Designing a minibinder against TonB

A tyrosine just beyond a pair of prolines marks this site on the energy transducer TonB from Pseudoalteromonas xiamenensis. Its loop lies beside a helix bearing small hydrophobic residues and a strand available for backbone pairing. All structures and binding outcomes here are computed predictions, not measurements.

Target sequence: MKTTLLIAPILLTMTACNTINSKKVALDYIDLSKQEQQNQLEQYWTLKKNIPPVYPVSAAANGKSGCVDVVFGINPEGKMEGYSIRSSYPKGVFDDAAVIAVSKWRWDPTQDNVAKKPVLTSVRLDFMLLKDANDAQFLANCPMAHS

Starting binder, 82 residues: QSVKEYLKEQSKKLSNDPKKFKKQIYSILEYLAEVDVESEEEFEENKKKVKDFLEELLKKEKNEEKKEIIKIALKAVVAVRQ

Predicted structure:
Amino acid sequence: MKTTLLIAPILLTMTACNTINSKKVALDYIDLSKQEQQNQLEQYWTLKKNIPPVYPVSAAANGKSGCVDVVFGINPEGKMEGYSIRSSYPKGVFDDAAVIAVSKWRWDPTQDNVAKKPVLTSVRLDFMLLKDANDAQFLANCPMAHS
Amino acid sequence: QSVKEYLKEQSKKLSNDPKKFKKQIYSILEYLAEVDVESEEEFEENKKKVKDFLEELLKKEKNEEKKEIIKIALKAVVAVRQ
């Protein structure tokens, strides 16, 4: 007859994987997404492959025009990595078309960016049915102040 | 598969049922959105091929519901984007 005493101290260690991801977002990207900083993108990356969005068929069927402001990262491979919709009008209508287009864009590093530093930037994509020309609501929600 | 070959294959499958036809026509526009291209010039050439295909379909089509489906798809193809 043997009595065995089992002492199993379980020390739960939290992994730091989430901290590593937070560091990547905060430390690896140069944030050029603010309007006053967007002209600095040309110092780091040149748009090589610019693919226009395809107009959503349901939006065309319903006579809808709009715009999407996409914030996105350019990774060291010159590809989109991560995105958010900063604003869109009408909400949710053009978001997917805009993101699909930007996801196909390719960027080359400039001569001043040999290190291939990743950047956070933004773009405004406009979707217009020109023949409808009744764009007071479009202009109110998609102003031209961005140029 | 080239856009020309894709369109030829889709042409053979087009349904007489307007509900199925609508899905088939809309999937062609999804294909245009998803197909890999090397340049904006290649994208514009693919867009022109889809436009020409839809215009030829519209020219031949006699069913009014199917004609409206094609007209809506054409509107989407030619809409301005920036």

At the start, binder Phe43 rests on target Ile51, Pro52 and Val54, while binder Tyr26, Leu29 and Ala76 gather around target Val57. Near the binder's C terminus, Val80 and Gln82 form backbone hydrogen bonds with target Met128 and Asp126. Every replacement is made in the binder, on the best design so far.

Introduced into the binder, Val35Trp + Val80Leu gives a lower predicted affinity. The original valines hydrogen bond through their backbones to target Lys104 and Met128, respectively. The variant cannot be placed reliably on the target, so its contacts offer no explanation.

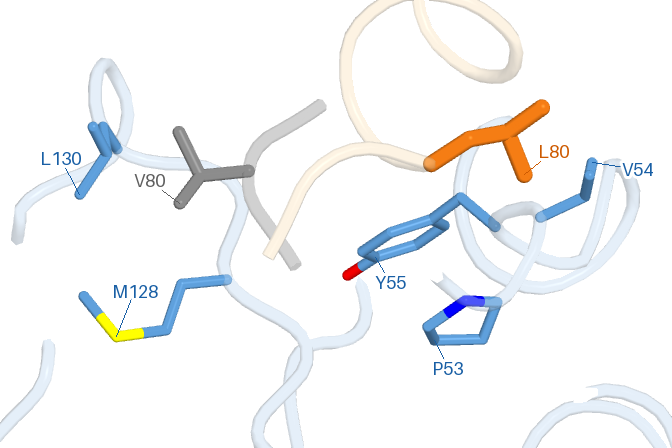
Val80Leu, overlaid on the earlier pose, near target Met128 and Leu130, with the old side chain gray, the new one orange and target residues blue. In every panel, a dashed line is a polar contact in that particular model; the text follows the consensus of the predictions, so the two can differ.

Summary for Glu38Gln + Phe43Trp: a predicted setback. Binder residue 38 only grazes target Lys49 in either form, and the tryptophan meets target Ile51, Pro52 and Val54 as the phenylalanine does. These unchanged contacts do not account for the loss.

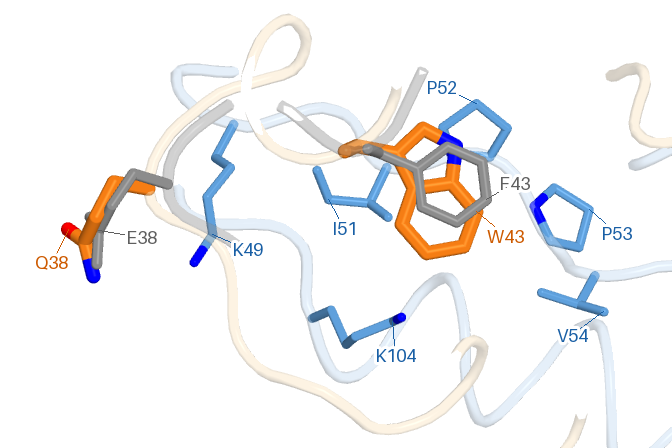
Glu38Gln + Phe43Trp with target Lys49, Ile51, Pro52 and Val54.

Next to the best design so far, the Arg81Ala variant is predicted to bind far better. The arginine lies against target Pro53 and hydrogen bonds to its backbone. Alanine gives up that bond but touches both Pro53 and Phe127 of the target, and binder Val80 now settles against target Met128. A small nonpolar side chain probably lets the terminal strand fit more closely. Arg81Ala is carried forward.

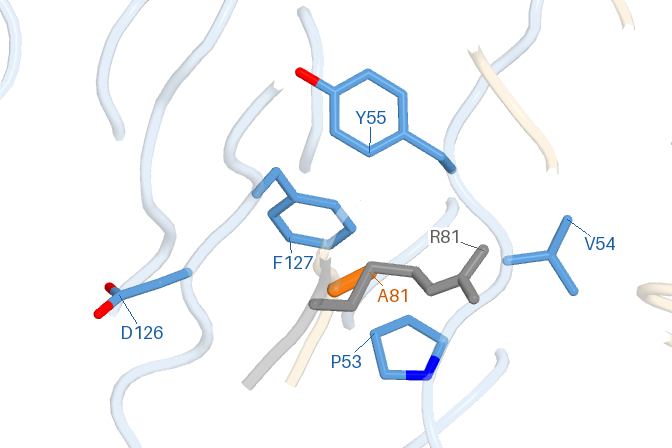
Arg81Ala with target Pro53 and Phe127.

Following Ala73Ile + Ala79Trp, modelled binding is greatly reduced. The isoleucine makes fuller contact with target Val57, and the tryptophan reaches target Pro53, Tyr55 and Phe127 and bonds to the Met128 backbone. However, binder Val80 loses its own backbone bond to Met128, and binder Lys75 and Ala76 part from target Leu129 and Val57. The added bulk seems to win contacts by displacing existing ones.

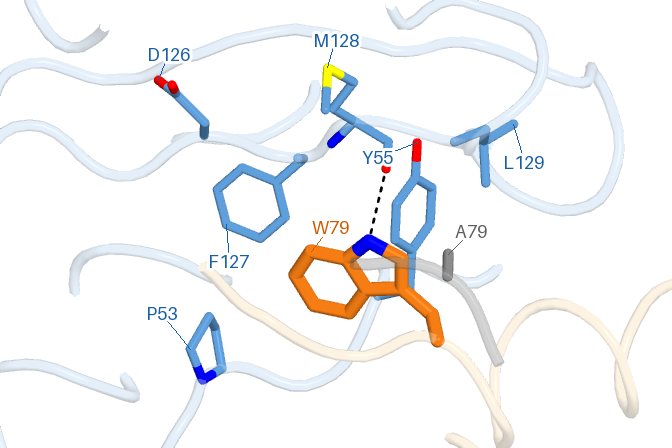
Ala79Trp with target Pro53, Tyr55, Phe127 and Met128.

It would seem that Glu38Trp + Phe43Trp leaves predicted affinity much lower. Binder Trp38 lies against target Lys48 and Lys49, and binder Asp36 gains a salt bridge to Lys49. Yet Trp43 retains only target Pro52, which binder Glu40 releases. A poorer hold on the proline loop may outweigh the gains.

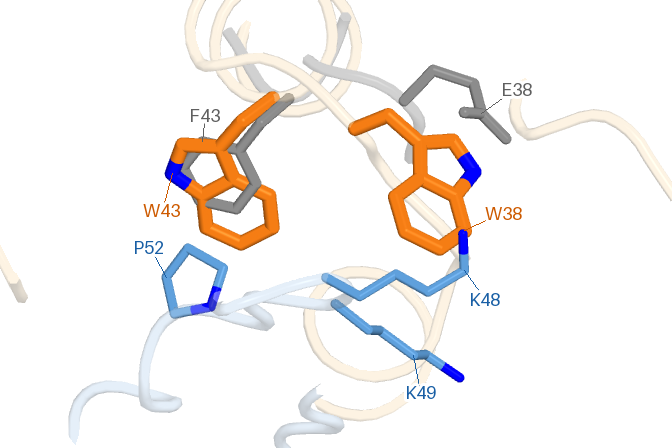
Glu38Trp + Phe43Trp with target Lys48, Lys49 and Pro52, the old binder overlaid on the new pose.

Once in the binder, Glu34Asp + Ala81Phe severely compromises computed affinity. The aspartate gains a backbone hydrogen bond to target Lys104, and the phenylalanine adds target Val54 and Tyr55 to the alanine's partners. Binder Ala79 loses target Leu129, suggesting that the ring shifts the neighbouring chain.

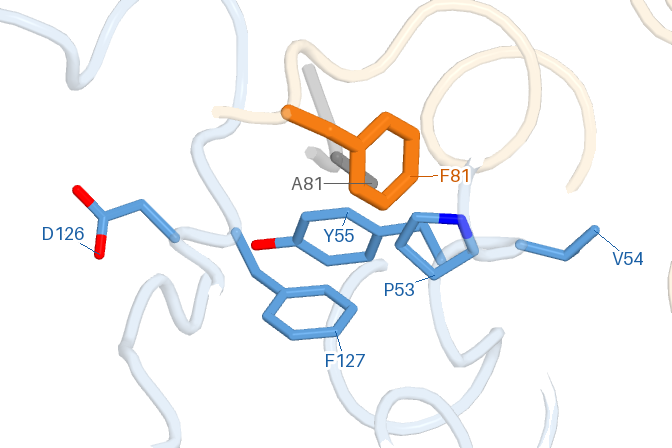
Ala81Phe with target Pro53, Val54, Tyr55 and Phe127.

Summary for Ala76Tyr: a large predicted setback. The alanine sits directly against target Val57, and with tyrosine no dependable bound arrangement emerges. There is probably too little room between the helices for a ring.

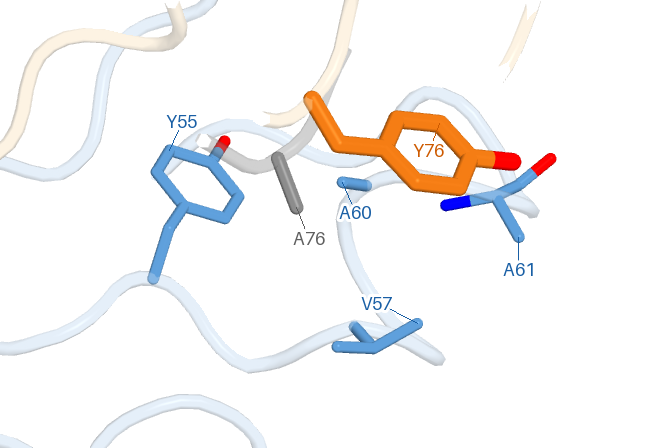
Ala76Tyr with target Val57, Ala60 and Ala61.

Compared with the best design so far, Ile72Arg + Lys75Met is expected to bind worse. Arginine keeps the isoleucine's contact with target Ala61. The lysine spans target Ala60 and Leu129, whereas methionine reaches only Ala60. Either that loss or a charge beside a nonpolar patch could be responsible.

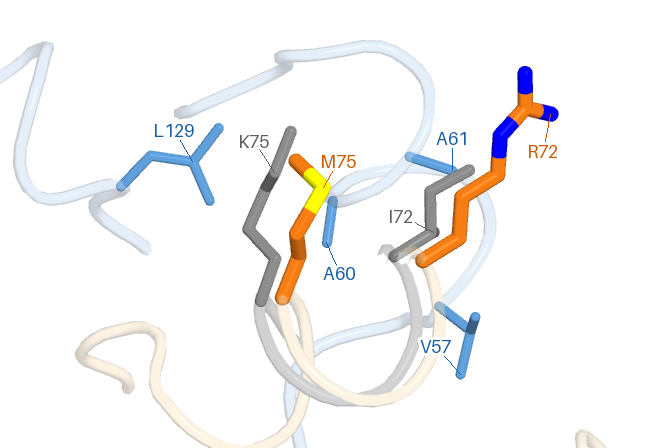
Ile72Arg + Lys75Met with target Ala60, Ala61 and Leu129.

After Phe43Ser + Ala81Arg, predicted binding falls sharply. Serine removes the ring that covers target Ile51, Pro52 and Val54, and arginine undoes the earlier gain beside target Pro53 and Phe127. Both plausibly hurt, but the variant's placement is too uncertain to read new contacts.

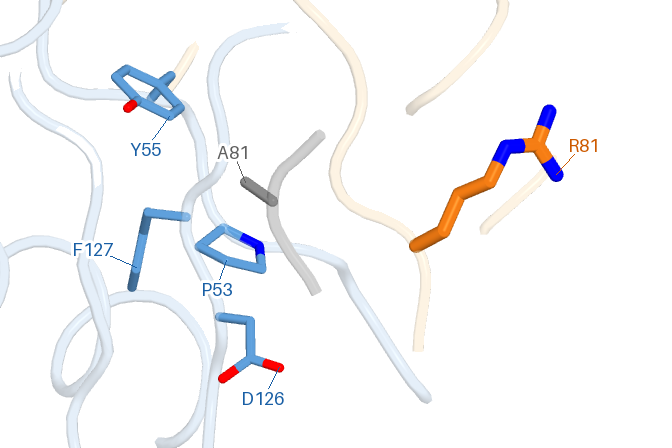
Ala81Arg, overlaid on the earlier pose, with target Pro53 and Phe127.

Ile72Leu + Ala76Gly appears to leave modelled affinity far lower. Leucine still meets target Ala61, but glycine gives up target Val57 and only brushes Tyr55 and Ala60. Binder Lys75 also loses target Leu129. The alanine's methyl group may both fill a small space and steady its helix.

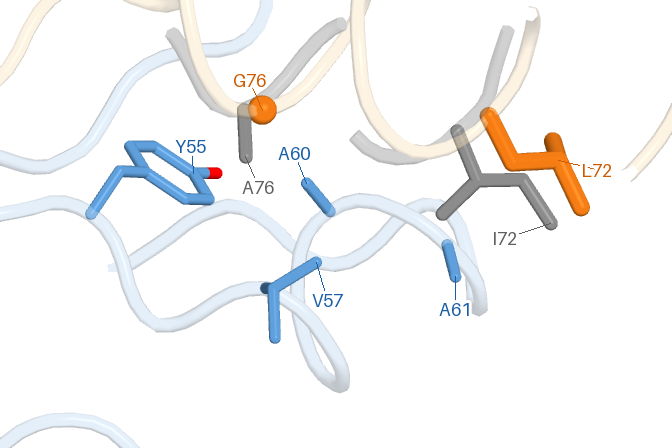
Ile72Leu + Ala76Gly with target Val57, Ala60 and Ala61.

Introducing Pro18Lys + Ala79Val gives a much weaker predicted affinity. Binder residue 18 has no lasting target contact in either form. Valine keeps the alanine's partners, target Tyr55 and Leu129, but binder Val80 loses both its backbone bond and its packing with target Met128. A branched side chain at 79 may disturb the strand pairing.

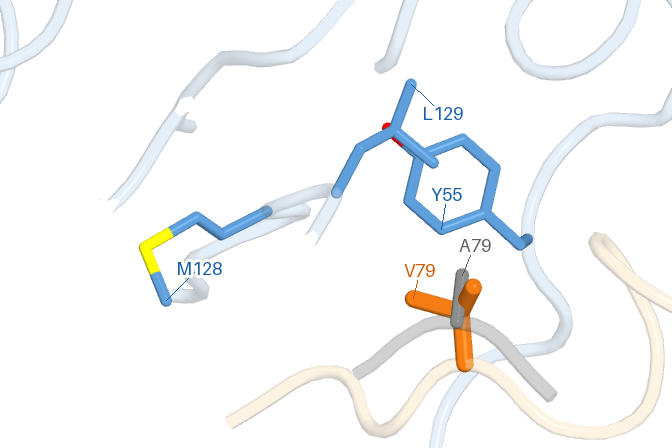
Ala79Val with target Tyr55, Met128 and Leu129.

For Glu34Lys + Glu40Asp, the prediction is a setback. Binder residue 34 stays at the fringe near target Lys104, now with a like charge. The shorter aspartate only skims target Pro52, where the glutamate rests against it. Either change could contribute.

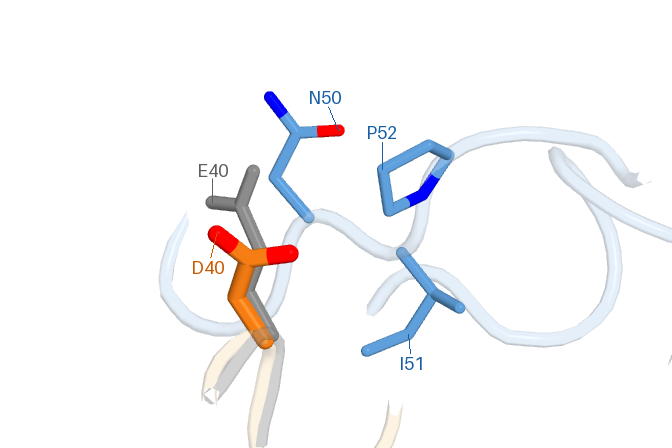
Glu40Asp with target Asn50, Ile51 and Pro52.

Next to the best design so far, Ile72Phe + Ala81Glu is modelled to bind far worse. Phenylalanine preserves the contact with target Ala61. Glutamate adds target Tyr55 to Pro53 and Phe127, but binder Val80 stops packing against target Met128. A carboxylate is probably ill suited to a place among these rings.

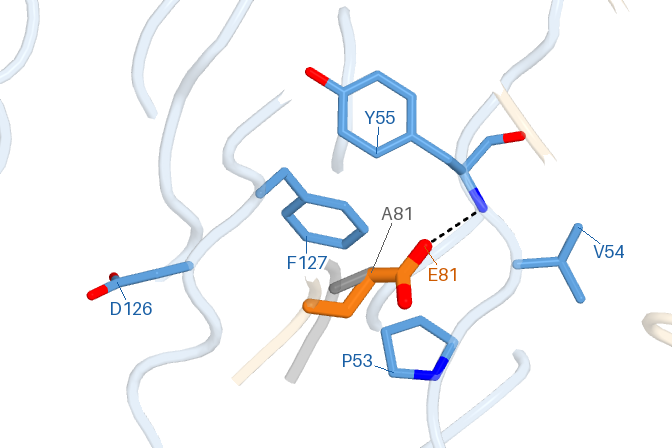
Ala81Glu with target Pro53, Tyr55 and Phe127.

Following Ala79Gly + Ala81Tyr, computed binding is reduced. Glycine keeps only faint contact with target Tyr55 and Leu129. The new tyrosine adds target Val54 and Tyr55, bonding to the latter's backbone, and binder Gln82 gains target Met128. These gains apparently fail to offset the missing methyl at 79, the bulk at 81, or both.

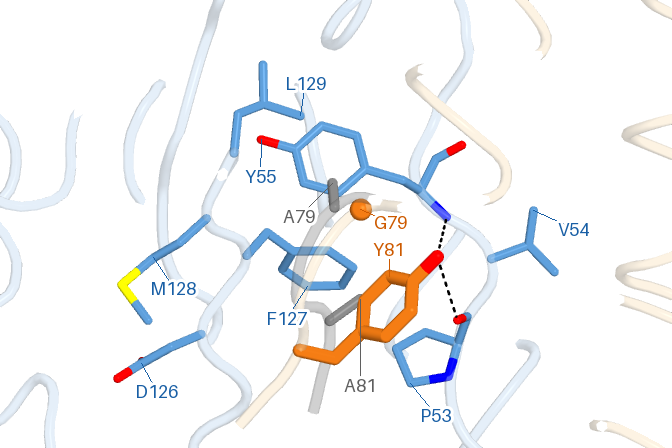
Ala79Gly + Ala81Tyr with target Pro53, Tyr55, Phe127 and Leu129.

It would seem that Phe43Trp + Ala81Gly leaves predicted affinity much lower. Tryptophan keeps target Ile51 and Pro52 but loses Val54, and glycine only skims the alanine's partners, target Pro53 and Phe127. Binder Glu40, Ala79 and Val80 also stop packing against target Pro52, Leu129 and Met128, respectively, suggesting a general loosening.

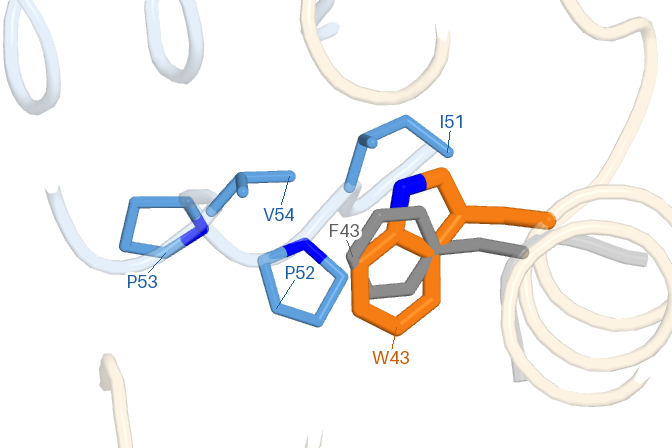
Phe43Trp with target Ile51, Pro52 and Val54.

Introduced into the binder, Ile25Val + Leu29Tyr gives an improved predicted affinity. Binder residue 25 makes no persistent target contact before or after. Binder Leu29 by this stage only grazes target Val54 and Val57, whereas tyrosine packs against both and against target Tyr55, whose backbone it also hydrogen bonds. That longer reach is the likely cause, though the replacements are not tested apart. Both are carried forward alongside Arg81Ala.

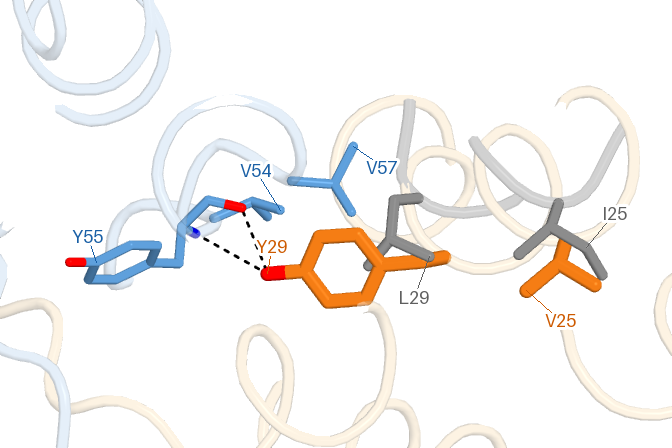
Ile25Val + Leu29Tyr with target Val54, Tyr55 and Val57.

Summary for Glu38Lys + Val80Leu: an essentially neutral change in predicted affinity. Binder residue 38 still only brushes target Lys49. Leucine keeps the valine's backbone bond and packing with target Met128 and adds target Asp126. This tolerance hints that Val35Trp lies behind the loss with Val35Trp + Val80Leu, although the backgrounds differ. The pair is not kept.

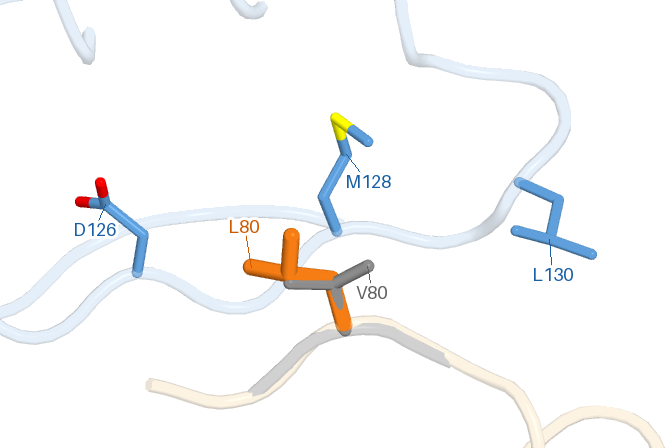
Val80Leu with target Asp126, Met128 and Leu130.

Next to the best design so far, the Ala76Phe variant is predicted to bind far worse. The ring extends from target Val57 to Ala60 and Ala61, binder Tyr26 gains target Ala61, and binder Glu38 forms a salt bridge with target Lys49. However, binder Lys75 loses target Ala60 and Leu129, and binder Ala79 also loses Leu129. As with tyrosine here, the ring seems too large for the space.

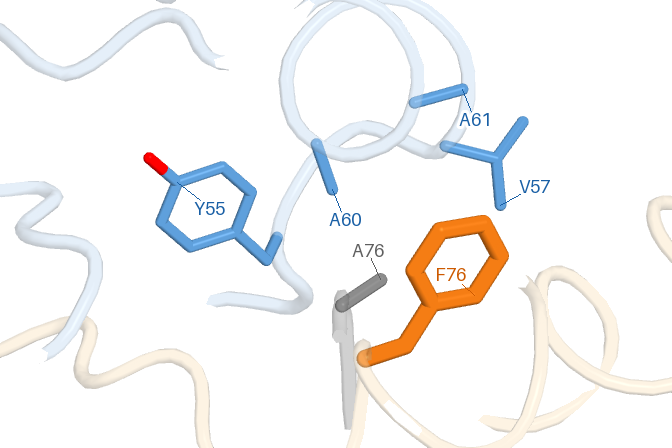
Ala76Phe with target Val57, Ala60 and Ala61.

The best design overall carries Ile25Val + Leu29Tyr + Arg81Ala. It is predicted to bind far better than the start, with a confidently modelled interface.

Final sequence: QSVKEYLKEQSKKLSNDPKKFKKQVYSIYEYLAEVDVESEEEFEENKKKVKDFLEELLKKEKNEEKKEIIKIALKAVVAVAQ

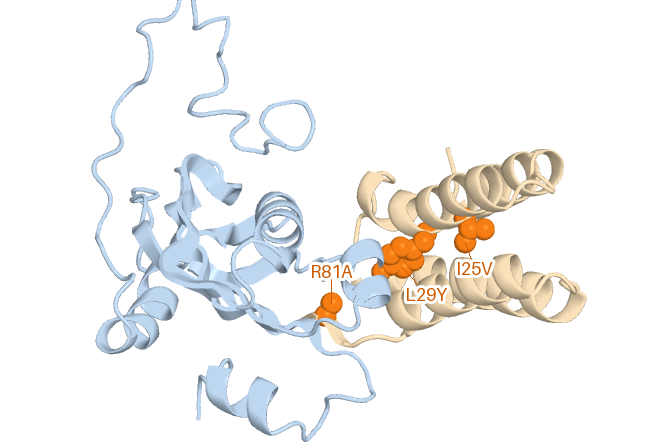
The final complex, with the target pale blue, the binder pale orange and side chains that differ from the start as orange spheres.

The predictions favor a binder whose Val80 and Gln82 pair by backbone with target Met128 and Asp126, with leucine apparently tolerated at 80. They favor alanine at binder 81 against target Pro53 and Phe127, at 76 against target Val57 and, on the evidence of paired replacements, at 79 against target Tyr55 and Leu129. Aromatic rings suit the target's proline loop, with binder Phe43 over Ile51, Pro52 and Val54, and binder Tyr29 reaching the Tyr55 backbone. The predictions disfavor both larger residues and glycine at the three alanine positions, and designs with tryptophan or serine at 43. New contacts that cost the strand pairing or the packing on target Leu129 are best avoided.